Student: The target is the putative glutathione-dependent formaldehyde-activating enzyme from Halomonas elongata: MLLEGSCHCGAVRFRVVSPHPYPFNRCYCSICRKTAGGGGYAINLSGDADTLVVHGAEHTSIYQAEIDGLTSPGERHFCSRCASALWVFDPRWPELVHPFASAIDSDLPRPPERVHLMLENKPDWVEIESREQDRCFAGYPDESIAEWHARLGLEEG

The starting nanobody is: QLQLVETGGGLVKPGGSLRLSCVVSGFTFKSYAMAWVRQAPGKELEWVSSLSVSGSNTHYEDSVRGRFTISTDNAKNTLYLQMSSLKPEDTAVYYCARIPKDWAPFDYWGQGTQVTVSS

Tutor: All the structures and outcomes we discuss are computed predictions, not laboratory measurements.

Student: Numbering sequentially along each chain, the first candidate is p.Ile99Glu in CDR3. What happens?

Tutor: The binder's Ile99 rests against the target's Trp93. The replacement is predicted to be severely damaging, and no reliable binding arrangement emerges. A charged carboxylate is probably a poor substitute for a hydrocarbon beside that aromatic ring. The starting design remains the template, meaning the best design so far, on which each candidate is built.

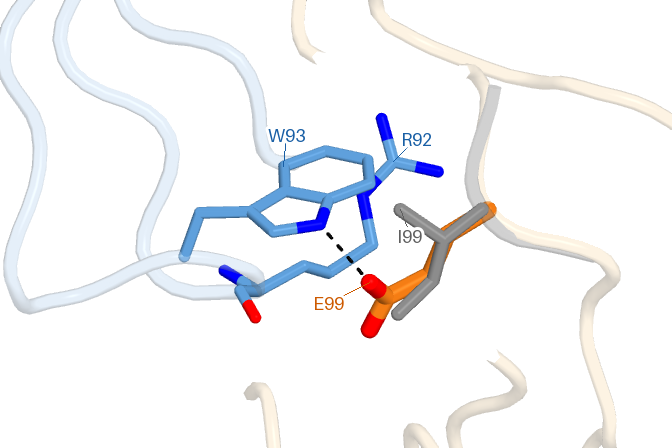
The p.Ile99Glu site near target Arg92 and Trp93, with the old binder overlaid on the new pose; the old side chain is gray, the new one orange and target residues blue. Only one of the repeated predictions is pictured each time, with dashes for its possible hydrogen bonds; the discussion ignores those that don't recur across predictions.

Student: What about p.Ile99Thr?

Tutor: This alters the same contact with target Trp93, and predicted affinity again decreases sharply. The nanobody cannot be placed with confidence. Threonine keeps isoleucine's branching near the backbone, but its hydroxyl may be too polar for this spot.

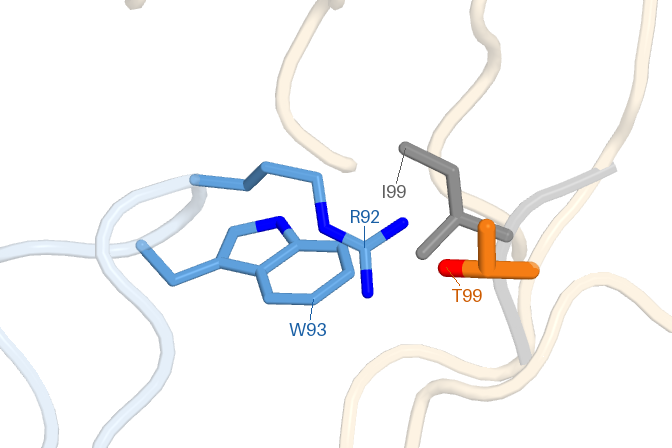
An overlay of p.Ile99Thr beside target Arg92 and Trp93.

Student: And p.Ile99Val?

Tutor: This shortens the side chain facing target Trp93 by one carbon. It is predicted to be advantageous and becomes the template. Val99 still meets Trp93, while the binder's Ser50 shifts its hydrogen bond from the backbone of target Pro91 to that of Arg92, and also nestles against Arg92. A smaller nonpolar group may let this target loop settle better. Valine and threonine have nearly the same shape, which supports polarity as threonine's problem.

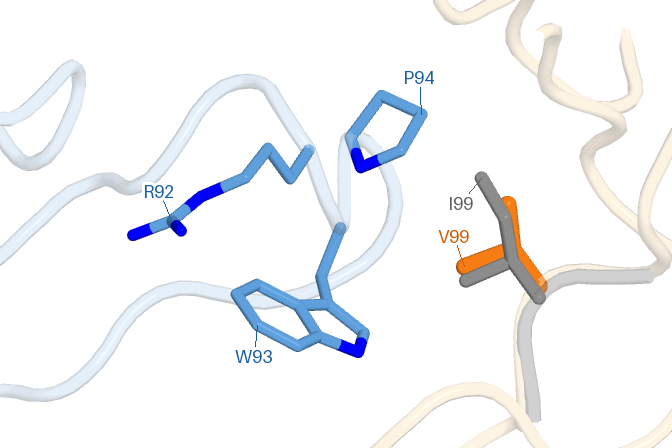
The p.Ile99Val site with target Arg92, Trp93 and Pro94.

Student: How does p.Asp102Met fare?

Tutor: Asp102, in CDR3, hydrogen-bonds to target Ser144 and touches Ala146. The candidate is expected to be a weaker binder, so aspartate stays. Methionine keeps the Ala146 contact and reaches target His149, but the hydrogen bond disappears, as does binder Ser50's packing against Arg92. The added contacts apparently do not repay those losses.

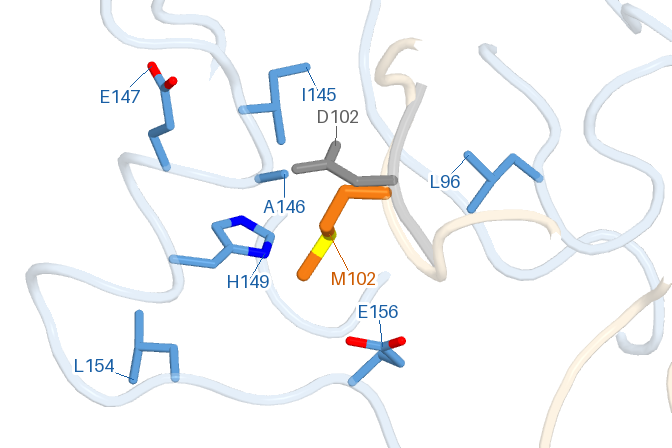
The p.Asp102Met site among target residues including Ala146, Glu147 and His149.

Student: What does p.Leu51Ile do?

Tutor: Leu51, in CDR2, only grazes target Pro94. Predicted affinity increases, and this candidate becomes the template. Isoleucine makes equally marginal contact with Pro94, so the contacts do not explain the gain.

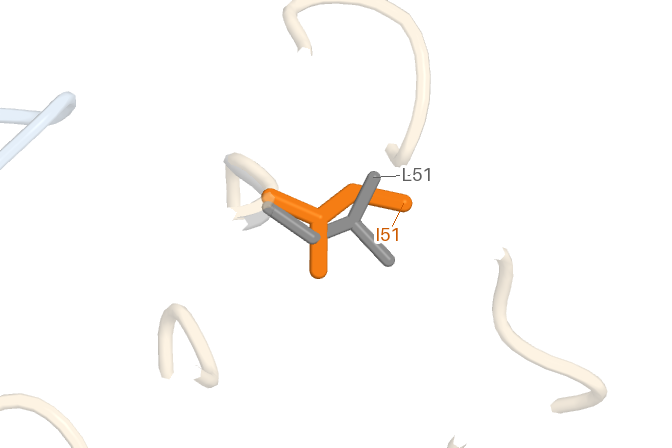
The p.Leu51Ile site, with no target residue near enough to draw.

Student: What about p.Val53Arg, also in CDR2?

Tutor: Val53 lies against target Glu95 and hydrogen-bonds to it through its own backbone. The replacement is predicted to be damaging and is not kept. Arginine preserves both interactions and adds a salt bridge to Glu95. Elsewhere, however, binder Asp102 trades its bond to target Ser144 for one to the Ile145 backbone, and binder Trp103 loses target Val88. Those shifts may outweigh the new charge pair.

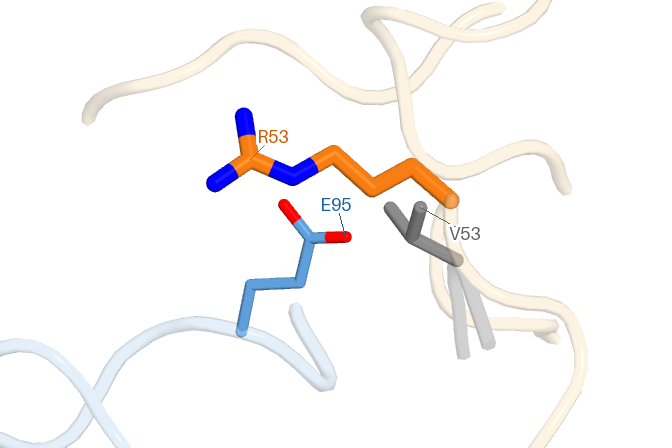
The p.Val53Arg site next to target Glu95.

Student: And p.Ser50Asn?

Tutor: Ser50, in CDR2, bonds to the backbone of target Arg92 and sits against Arg92 and Pro94. Predicted affinity decreases greatly, leaving the template unchanged. The nanobody docks differently, and Asn50 has no consistent partner on the target. The larger amide probably cannot fit where serine's hydroxyl meets the loop.

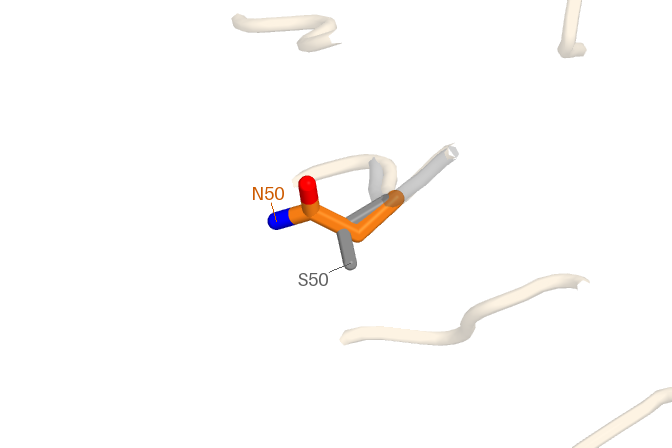
An overlay of p.Ser50Asn, with no target residue within drawing range.

Student: What happens when p.Ser50Trp comes with p.Val53Tyr?

Tutor: Ser50 holds the target loop at Arg92 and Pro94, and Val53 holds it at Glu95. This candidate is expected to be a far weaker binder and is set aside. No convincing complex is predicted. Crowding by tryptophan would fit the asparagine result, but the two replacements cannot be judged separately.

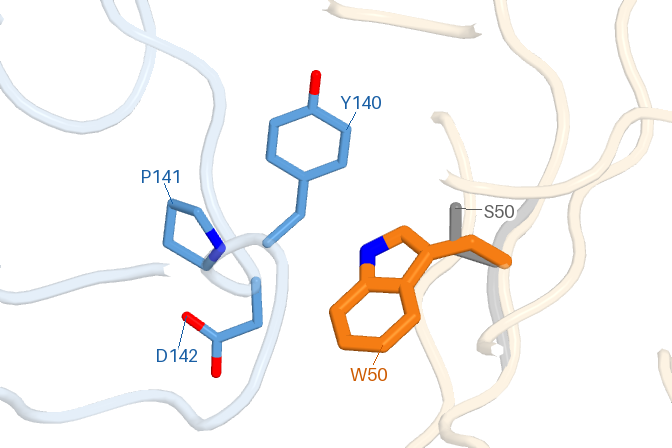
The p.Ser50Trp site with the old binder overlaid on the new pose, showing target Tyr140, Pro141 and Asp142.

Student: How about p.Val53Arg with p.Trp103Tyr?

Tutor: Val53 contacts target Glu95, while Trp103 in CDR3 spans target Asn44, Val88, Trp93 and His98. The pair is predicted to be tolerated, about level with the template, which stays. Arg53 again forms its salt bridge, and Tyr103 retains only Trp93 and His98. Since arginine alone is unfavorable, tyrosine seems to compensate in this combination, though its reduced contacts do not show how.

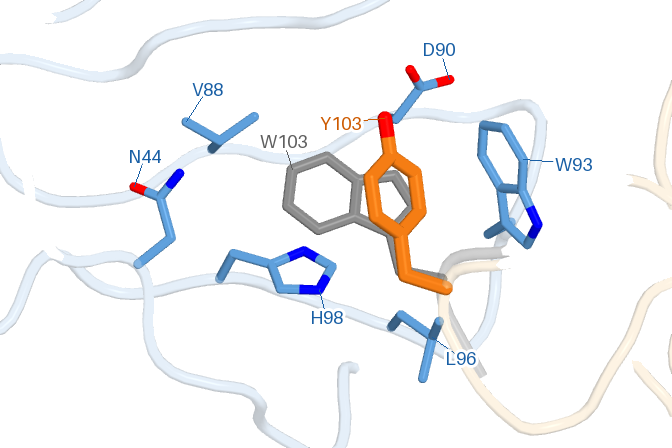
The p.Trp103Tyr site with target residues including Asn44, Val88, Trp93 and His98.

Student: What comes of p.Val53Ser with p.His59Tyr?

Tutor: Val53 leans on target Glu95, and His59, also in CDR2, on target Phe89 and Pro91. Predicted affinity increases slightly, and both replacements enter the template. Ser53 keeps the backbone hydrogen bond to Glu95 and adds one from its hydroxyl. Tyr59 keeps histidine's partners and extends to Pro94, while binder Ala33 gains contact with Glu95. A hydroxyl suits a carboxylate, and a broader ring suits prolines, so either replacement could contribute.

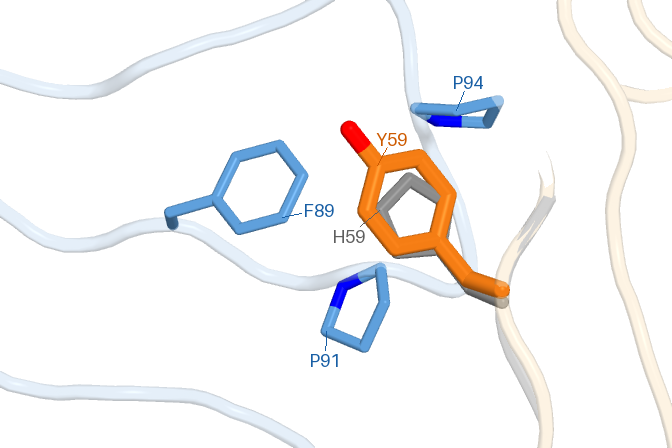
The p.His59Tyr site with target Phe89, Pro91 and Pro94.

Student: What about p.Ser53Val with p.Val99Leu?

Tutor: Ser53 bonds to target Glu95, and Val99 touches target Trp93. Together the replacements are predicted to be highly damaging, and neither is kept. There is no trustworthy pose to inspect. Earlier templates accommodate Val53, so suspicion falls on leucine, which branches farther from the backbone and may fit poorly despite being nonpolar. No candidate isolates it, however.

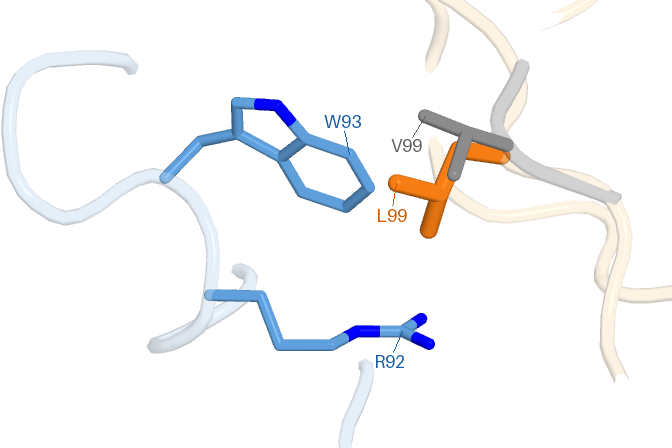
An overlay of p.Val99Leu near target Arg92 and Trp93.

Student: And p.Ser53Val with p.Phe106Trp?

Tutor: Alongside Ser53's bonding to target Glu95, this alters CDR3's Phe106, which lies against target Arg92 and Trp93. A much weaker binder is expected, so the template stands. Val53 lacks the hydroxyl bond, Trp106 touches Arg92 but not Trp93, and binder Ser50 switches its bond back to target Pro91. The bulkier ring may unseat the loop, although the change at position 53 could share the blame.

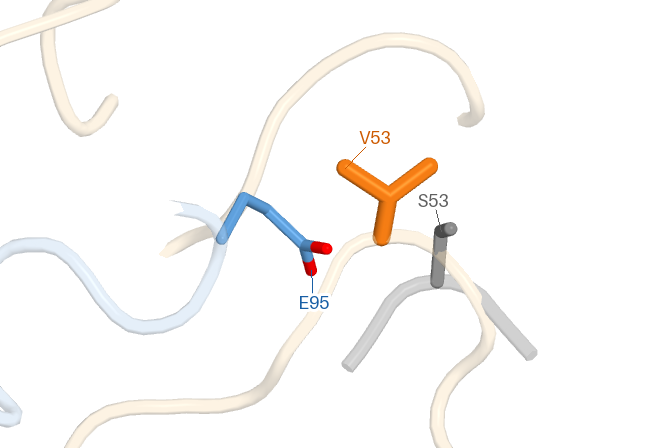
The p.Ser53Val site beside target Glu95.

Student: How does p.Ser53Val do with p.Val99Thr?

Tutor: The outgoing residues meet target Glu95 and Trp93, respectively. Predicted affinity decreases steeply, and the candidate is dropped. Its placement on the target is too uncertain to describe. Thr99 has the same effect alone in the starting design, so a polar group beside Trp93 is the likelier cause.

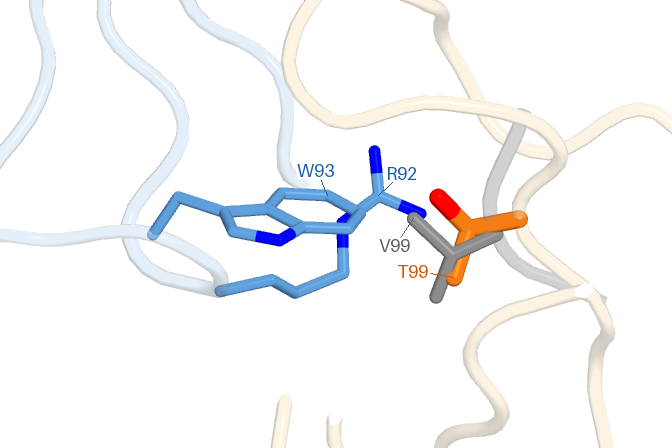
An overlay of p.Val99Thr with target Arg92 and Trp93.

Student: What does p.Ser52Arg do?

Tutor: Ser52, in CDR2, touches target Glu95. The replacement is predicted to be tolerated, with no clear gain, so the template keeps serine. Arginine forms a salt bridge with target Asp50, bonds to the Pro94 backbone and lies along Pro94 and Glu95. Meanwhile binder Ser50 gives up Arg92 for a bond to Pro91. That shift, or the cost of immobilizing a long side chain, may cancel the benefit.

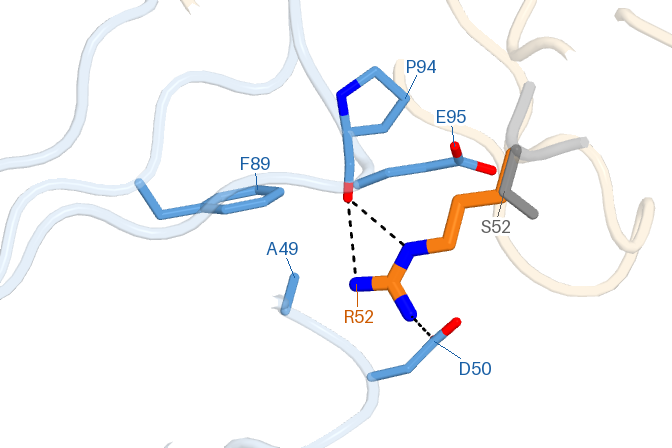
The p.Ser52Arg site with target residues including Asp50, Pro94 and Glu95.

Student: And p.Ser50Gly with p.Ser53Val?

Tutor: These serines hydrogen-bond to the target's Arg92 backbone and to Glu95, respectively. The pair is predicted to be severely damaging and is not carried forward. No dependable pose results. Given that earlier templates carry Val53, glycine is the stronger suspect, since it removes a hydroxyl and loosens the backbone, but its effect is not isolated.

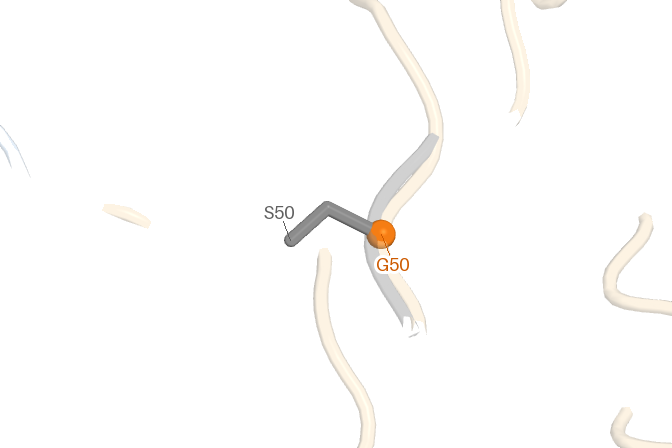
An overlay of p.Ser50Gly, with no target residue close enough to show.

Student: Which design comes out best overall?

Tutor: The template carrying p.Leu51Ile, p.Val53Ser, p.His59Tyr and p.Ile99Val. It is expected to be a far stronger binder than the start, and its interface is predicted with confidence.

Its sequence is: QLQLVETGGGLVKPGGSLRLSCVVSGFTFKSYAMAWVRQAPGKELEWVSSISSSGSNTYYEDSVRGRFTISTDNAKNTLYLQMSSLKPEDTAVYYCARVPKDWAPFDYWGQGTQVTVSS

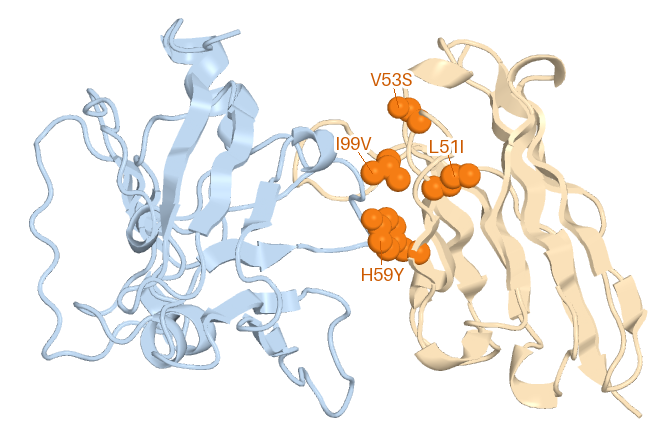
The whole final complex, with the target pale blue, the binder pale orange and side chains that differ from the start as orange spheres.

Student: What does this target want from a binder?

Tutor: The predictions favor a close fit around the target loop from Pro91 to Glu95. Binder position 99, facing Trp93, does best with small, nonpolar valine. Position 50 favors serine, whose hydroxyl reaches the loop's backbone. Phenylalanine at 106 covers target Arg92 and Trp93, and position 103 offers another ring to Trp93 and His98, with tyrosine tolerated alongside Arg53. Ser53 and Tyr59 together add a little, and Ile51 helps for reasons the contacts leave open.

The binder's Ala33, framework Trp47 and Ala104 backbone also hold the loop, though no candidate varies them. Away from the loop, Asp102 with its bond to target Ser144 is preferred over methionine, despite lying near the like-charged target Glu147.

The predictions disfavor polar residues at 99 and asparagine at 50. On the less direct evidence of paired replacements, they also disfavor leucine at 99, glycine or tryptophan at 50, and tryptophan at 106. An added salt bridge from 52 or 53 brings no predicted gain by itself, so preserving the fit around the loop appears to matter more than adding contacts.